Client: Which surface of the target does this binder cover? The target is the Maribacter "protein required for attachment to host cells".

Target sequence: MKKVGIWMDSKHAHIIRLAQEEETLETINSDIEFFNRTGTGGTRVKSGVTQDVTHERKYLEKEKAQFKNYFNSIAEAVVDCDELMIFGPADINEKFKKELSEHRKSLFGKLKAVEKADSMTENQTKAYVRNYFRHK

Starting minibinder: SEEEKEALKKKLTKRLAEIQDLSDKAFVEVRKAQGGPAPKEVRAEANKYADAYGAVLEAIRALN

Structure prediction before any mutation:
Amino acid sequence: MKKVGIWMDSKHAHIIRLAQEEETLETINSDIEFFNRTGTGGTRVKSGVTQDVTHERKYLEKEKAQFKNYFNSIAEAVVDCDELMIFGPADINEKFKKELSEHRKSLFGKLKAVEKADSMTENQTKAYVRNYFRHK
Amino acid sequence: SEEEKEALKKKLTKRLAEIQDLSDKAFVEVRKAQGGPAPKEVRAEANKYADAYGAVLEAIRALN
Repeated sequence: MKKVGIWMDSKHAHIIRLAQEEETLETINSDIEFFNRTGTGGTRVKSGVTQDVTHERKYLEKEKAQFKNYFNSIAEAVVDCDELMIFGPADINEKFKKELSEHRKSLFGKLKAVEKADSMTENQTKAYVRNYFRHK
Repeated sequence: SEEEKEALKKKLTKRLAEIQDLSDKAFVEVRKAQGGPAPKEVRAEANKYADAYGAVLEAIRALN
């Protein structure tokens, strides 16, 4: 039985795999770039608000694609799991959960828990996942 | 000597199992604070056992 826990935020996903007597950690890094809304994007463009709106939409569309690529990489890394749990900051967890529910229904059916958790060391991340699956 | 290494490896493996049990109990308390931060002392104890587990595991691997 393949049990998987994922600690994830917008930058890193730490995938802990428990398979009988083996425990592994794999890290997937995102390439997500967030649009800087406090920047001076408008000051470089004299043609006004229309160009600023177009520029912002282009960045937001790039950001959406980067999230989809990031989530696809994670989902492929755990597609063969029997049980899945996710922990970390709530906003990214909910976005990933939504992606699974809409586009990866089989994997979504294996999702047992989504838990809020702060960042932690690799050893602490492994211990968290061990405790989840050993605590019935 | 190889005999000394195997005896130490056996002792460390038993210790690893004990630390795992302590870590599991401590992390149950961390997970109970779902939706909010666990108390500082609860987090510190859980982190202590998680780090001890990692250190003992590394010591066992160094004997191979």

Consultant: Mainly the target's C-terminal helix, from Q124 to R134, with H135 just beyond it and E115 on a nearby strand. Two binder helices lie against this surface. The binder has 64 residues, so every higher number belongs to the target. All structures and binding effects here are computed predictions, not experimental measurements.

Client: What comes of Q to Y at position 20 with D to E at position 24?

Consultant: The pair is predicted to be harmless, with no clear gain. Both sit in helix 1. Q20 only grazes the target's R130 and R134, whereas Y20 hydrogen bonds to R134. E24 gives up the aspartate's salt bridge to R134 and bonds to H135. These trades may cancel out. The starting sequence remains the incumbent, the best design so far, on which new swaps are made.

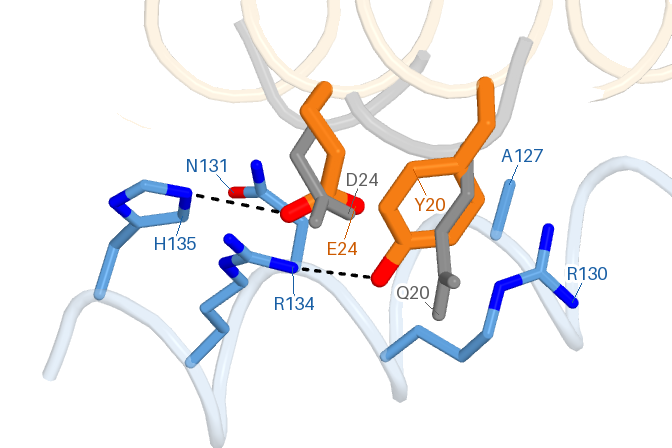
D to E at position 24 and Q to Y at position 20 near R130, R134 and H135, with old side chains gray, new ones orange and target residues blue. Only one of the repeated predictions is pictured each time, with dashes for its possible hydrogen bonds; the text counts only contacts that most of the models share.

Client: And D to A at position 24 with V to A at position 42?

Consultant: Predicted affinity rises, and this becomes the incumbent. A24 rests against R134 without the salt bridge, while the binder's Q20 gains hydrogen bonds to R130 and N131, and its S23 to N131. Position 42, in helix 2, has no lasting contact either way. That points toward position 24, though neither swap is isolated.

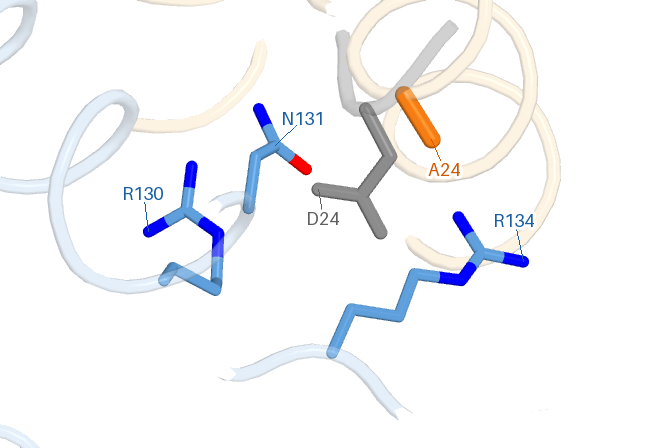
D to A at position 24, beside target R130, N131 and R134.

Client: What about A to L at position 24?

Consultant: Computed binding goes up, and L24 is carried forward. Where alanine meets R134, leucine lies against N131 and H135, and the binder's F27 also reaches H135. The larger nonpolar side chain probably fills this end of the interface better, outweighing a lost salt bridge between binder D21 and R134.

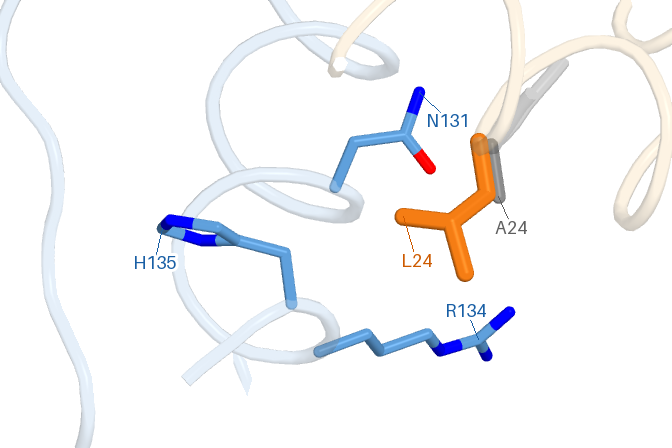
A to L at position 24, with target N131, R134 and H135.

Client: How does D to Y at position 51 fare?

Consultant: Predicted affinity falls sharply, so D51 stays. From helix 2, the aspartate hydrogen bonds to the target's T121 and Q124. Tyrosine loses those bonds and only brushes N123. A bulky ring seems poorly suited to this polar spot at the start of the target helix.

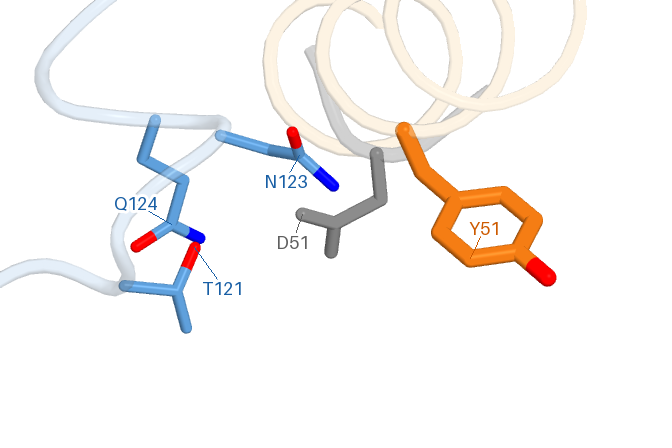
D to Y at position 51, near target T121, N123 and Q124.

Client: Suppose the design has L to Y at position 24 and F to A at position 27.

Consultant: It is expected to be a weaker binder and is set aside. F27, in helix 1, nestles among Y128, N131, Y132 and H135, while alanine keeps only N131. Y24 reaches N131, R134 and K136 but leaves H135. Losing the ring's aromatic neighbours is a plausible cost, although either swap could contribute.

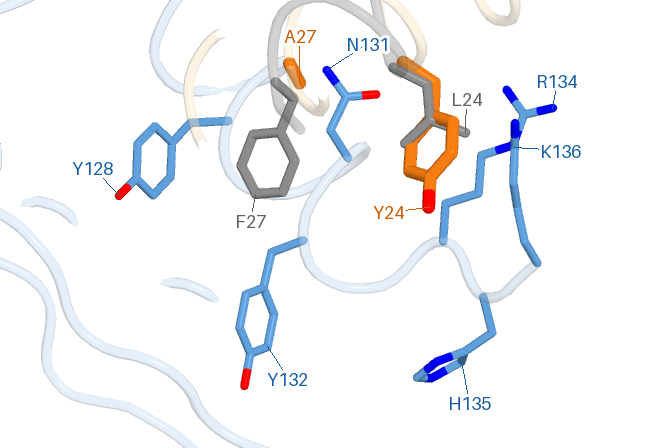
L to Y at position 24 and F to A at position 27, with target Y128, N131, Y132 and H135.

Client: What happens with Q to T at position 20, N to T at position 47 and D to Q at position 51?

Consultant: The combination is predicted to be very harmful, and the incumbent stands. There, Q20 hydrogen bonds to R130 and N131, N47 in helix 2 touches Q124, and D51 bonds to T121 and Q124. The variant cannot be placed reliably on the target, so its contacts are unknown. Disturbing polar contacts on both helices at once may be too much.

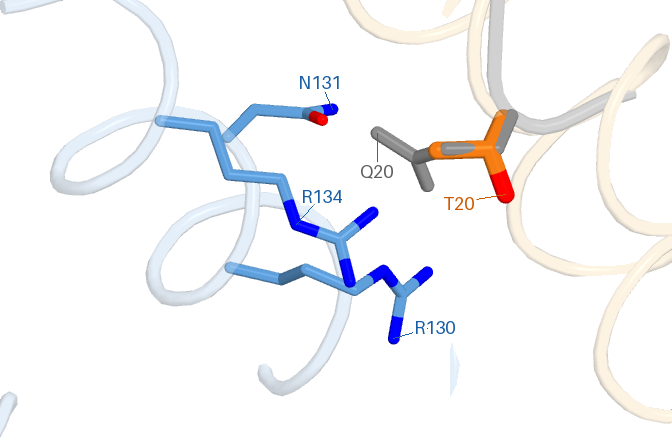
Q to T at position 20, overlaid on the earlier pose beside target R130, N131 and R134.

Client: And F to V at position 27 with R to K at position 43?

Consultant: Computed binding goes down, so neither is kept. Valine retains Y128 and N131 but loses Y132 and H135, presumably because it is too short to span them. In helix 2, R43 has no stable partner and K43 merely skims D118. The binder's D51 also loses its hydrogen bonds.

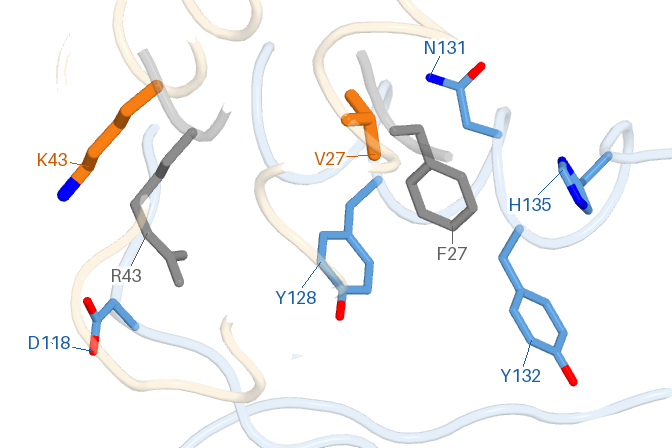
F to V at position 27 and R to K at position 43, with target D118, Y128, Y132 and H135.

Client: What about Q to G at position 34, P to A at position 37 and G to D at position 54?

Consultant: Together they are predicted to be helpful, and all three enter the incumbent. In helix 2, G54 hardly reaches N123, whereas D54 sits against it and forms a salt bridge with K126. In the binder's loop, position 34 still has no steady contact, but A37 meets K116, which proline does not.

Nearby, binder G36 gains backbone hydrogen bonds to D118 and Y128, and R43 pairs with D118. Removing proline and adding glycine may let the loop settle onto the target, though the credit cannot be divided. The gain comes despite D51 losing its bonds to T121 and Q124, so those appear dispensable.

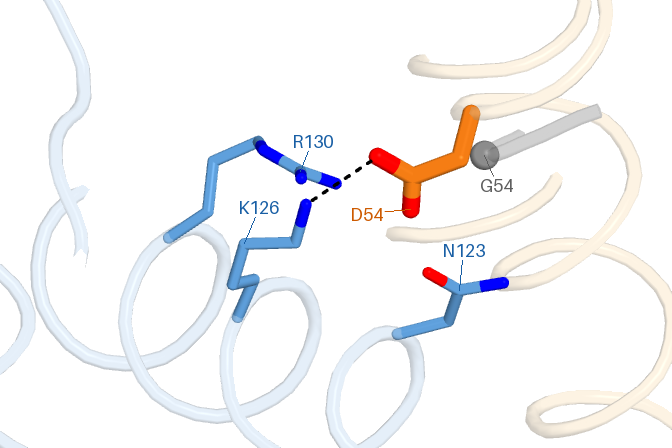
G to D at position 54, near target N123, K126 and R130.

Client: How about F to M at position 27, G to N at position 36 and D to R at position 51?

Consultant: This design is expected to be a much weaker binder and is dropped. No trustworthy arrangement emerges. The swaps replace the ring lying against Y128 and Y132, the glycine bonded to D118 and Y128, and the aspartate now bonded to N123. Any of them could be responsible.

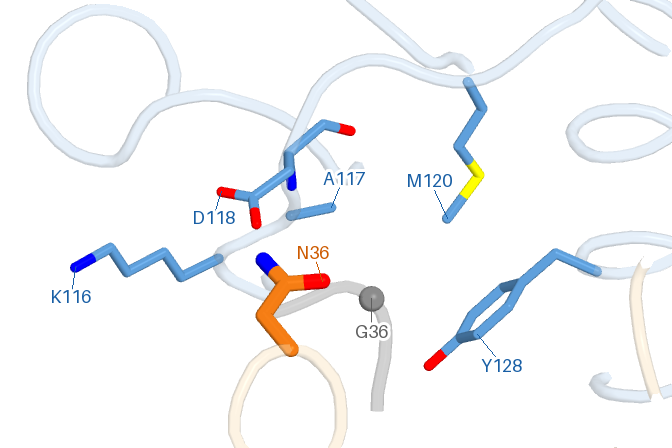
G to N at position 36, overlaid on the earlier pose near target K116, D118 and Y128.

Client: What do F to W at position 27 and A to F at position 37 do?

Consultant: Predicted affinity falls steeply, and the incumbent holds. W27 touches the same residues as phenylalanine, and F37 extends from K116 to A117 and D118. However, G36 loses its bond to Y128, R43 loses its salt bridge, and binder D54 ends up near the target's similarly charged E23. The larger rings may push the binder out of position.

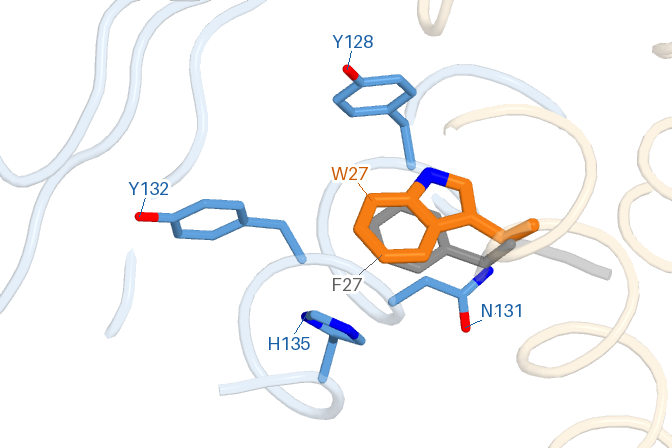
F to W at position 27, among target Y128, N131, Y132 and H135.

Client: And A to I at position 50 alone?

Consultant: It is predicted to be very harmful, so alanine stays. A50, in helix 2, lies against N123 and Q124. Isoleucine adds A127, but the binder's R43, N47 and D51 lose their respective contacts with D118, Q124 and N123. The helices probably approach too closely here for a branched side chain.

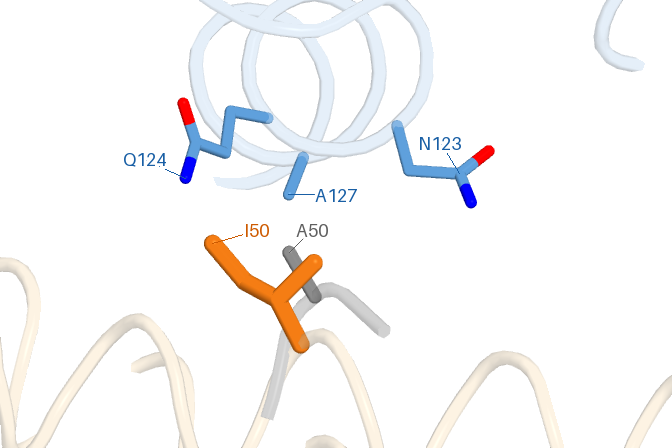
A to I at position 50, with target N123, Q124 and A127.

Client: What follows from G to D at position 36?

Consultant: Computed binding goes down, and glycine is retained. Aspartate makes a salt bridge with K116 and a hydrogen bond to the backbone of D118, but it also sits near D118's negative charge. Glycine's backbone bonds are gone, as are the A37 contact with K116 and the R43 salt bridge. Repulsion and a changed loop shape are both plausible causes.

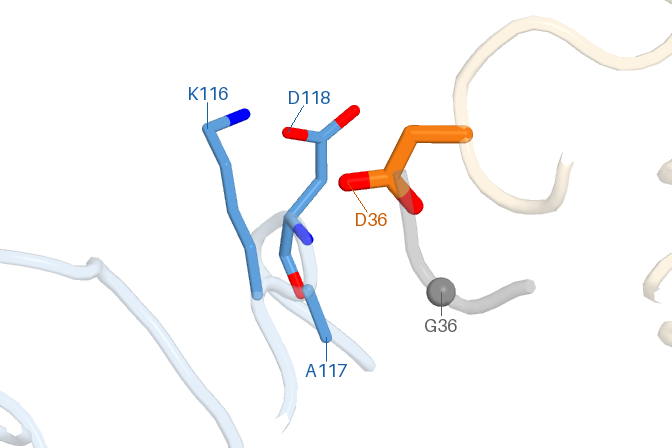
G to D at position 36 near target K116, A117 and D118, with the old binder overlaid on the new pose.

Client: What about A to Y at position 37?

Consultant: That design is expected to be a weaker binder and is not kept. Alanine touches only K116, while tyrosine also covers A117 and D118. As in the design with F37, the salt bridge from R43 to D118 disappears, suggesting that a ring here interferes with that pairing.

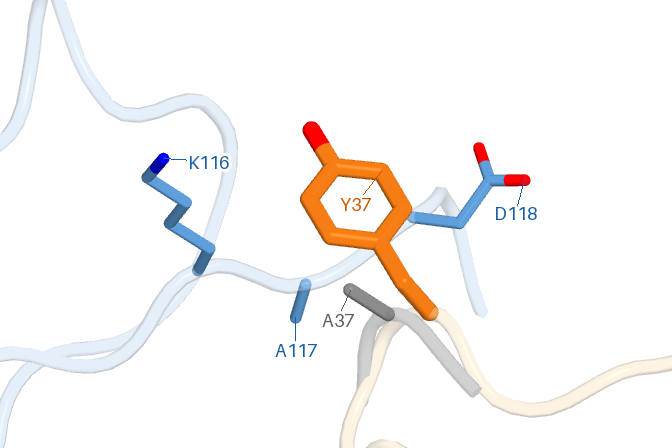
A to Y at position 37, beside target K116, A117 and D118.

Client: How does F to L at position 27 turn out?

Consultant: Predicted affinity falls a long way, so F27 remains. The leucine design has no dependable placement from which to read contacts. This swap does isolate position 27, and it suggests that being hydrophobic is insufficient. A flat ring probably suits the site formed by Y128, N131, Y132 and H135.

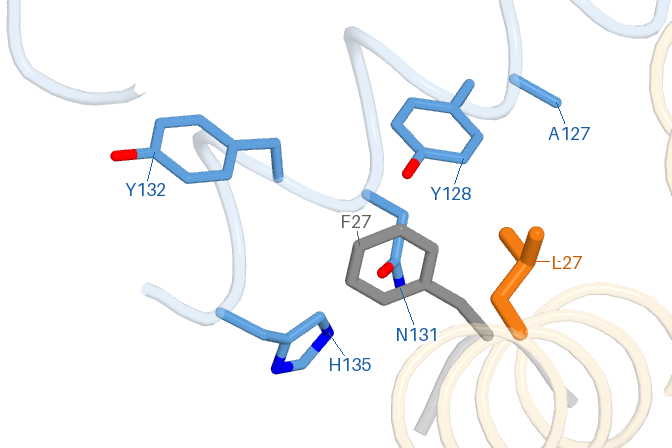
F to L at position 27, with target Y128, N131, Y132 and H135.

Client: And N to A at position 47 with A to H at position 50?

Consultant: Computed binding goes down sharply, and both are discarded. In the incumbent, N47 and A50 lie against Q124, and A50 also against N123, but where the variant sits is uncertain. Crowding by histidine would fit the isoleucine result, though trimming N47 may matter too.

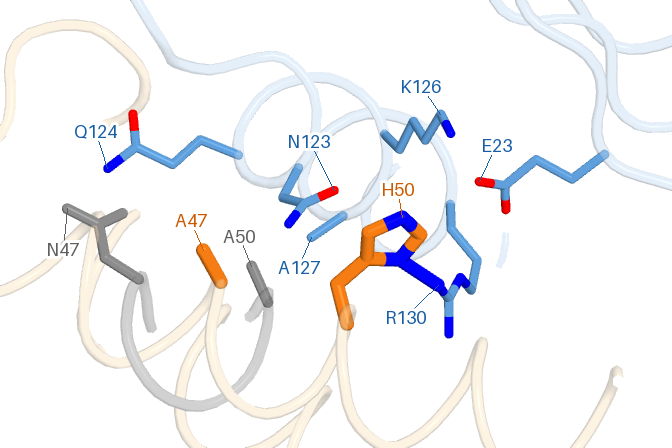
A to H at position 50 and N to A at position 47, near target N123, Q124 and A127.

Client: What does Y to H at position 53 do?

Consultant: It is predicted to be harmless, leaving the incumbent in place. Either ring, projecting from helix 2, rests on R130. Contacts around R134 reshuffle, with Q20 losing some and D21 regaining its salt bridge. A smaller ring appears sufficient to lie along the arginine.

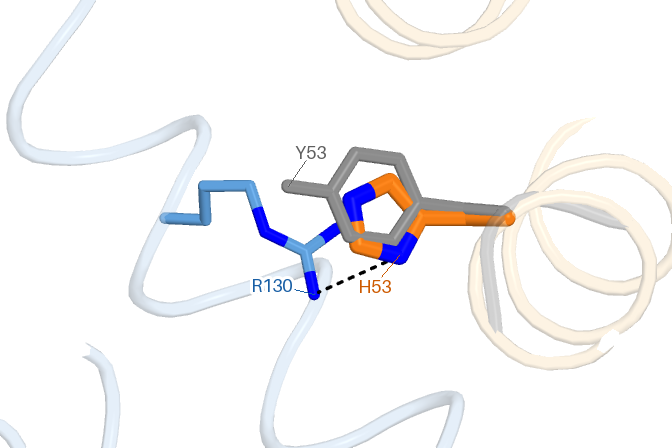
Y to H at position 53, beside target R130.

Client: What about F to Y at position 27 with Y to F at position 53?

Consultant: Predicted affinity is about level, so the incumbent stays. Y27 keeps Y128, N131, Y132 and H135, and F53 keeps R130, although Q20 loses a hydrogen bond to R134. Both swaps preserve the six-membered ring, which seems to matter more than the hydroxyl group.

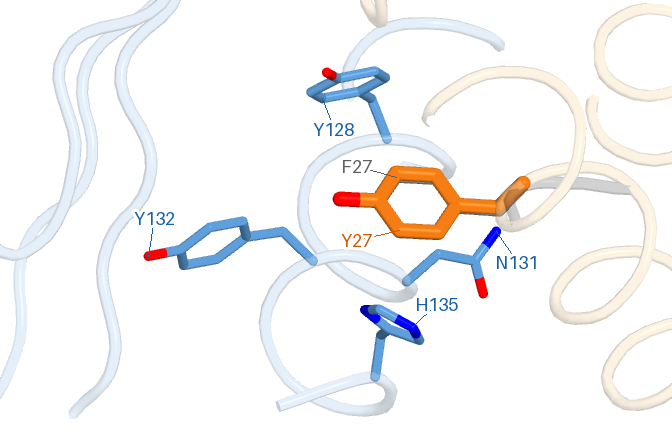
F to Y at position 27, among target Y128, N131, Y132 and H135.

Client: And A to I at position 37?

Consultant: Computed binding is essentially unchanged, and A37 is retained. Isoleucine keeps the contact with K116 and adds A117. Unlike the aromatic replacements, it stays off D118 and spares the R43 salt bridge, which may explain why it is tolerated.

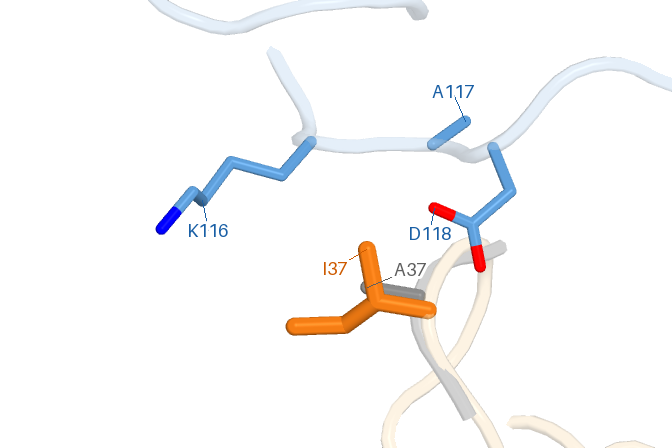
A to I at position 37, near target K116, A117 and D118.

Client: Which design is best overall?

Consultant: The one carrying L24, G34, A37, A42 and D54. It is expected to be a far stronger binder than the start, and its interface is modelled with confidence.

Its sequence: SEEEKEALKKKLTKRLAEIQDLSLKAFVEVRKAGGGAAPKEARAEANKYADAYDAVLEAIRALN

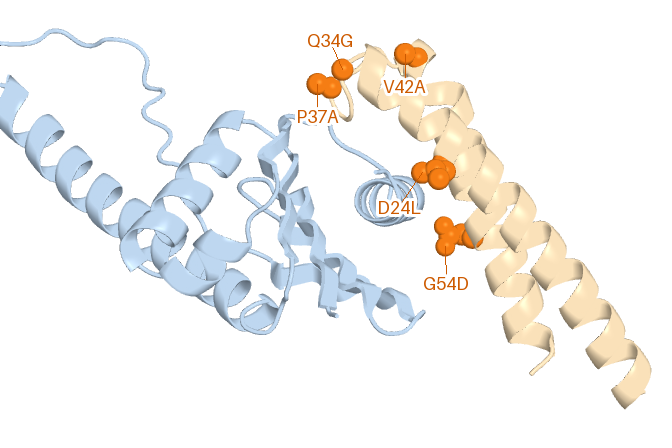
The whole final complex, with the target pale blue, the binder pale orange and side chains that differ from the start as orange spheres.

Client: So what does this target want from a binder?

Consultant: In helix 1, the predictions favor phenylalanine, or perhaps tyrosine, at position 27 against the target's Y128, Y132 and H135, with leucine beside it at 24. Polar Q20 and S23 supply hydrogen bonds to N131.

In helix 2, they favor a small alanine at 50 and aspartate at 51, while several rings serve at 53 against R130. D54 pairs with K126 and R43 with D118, though neither contribution is isolated. In the loop, they favor glycine at 36 for its backbone bonds, and alanine or isoleucine at 37.

They argue against small or aliphatic side chains at 27, and possibly tryptophan, as well as bulk at 50 or 51, aspartate at 36 and aromatic rings at 37. A swap that touches more of the target can still lower predicted affinity when its neighbours lose their own contacts.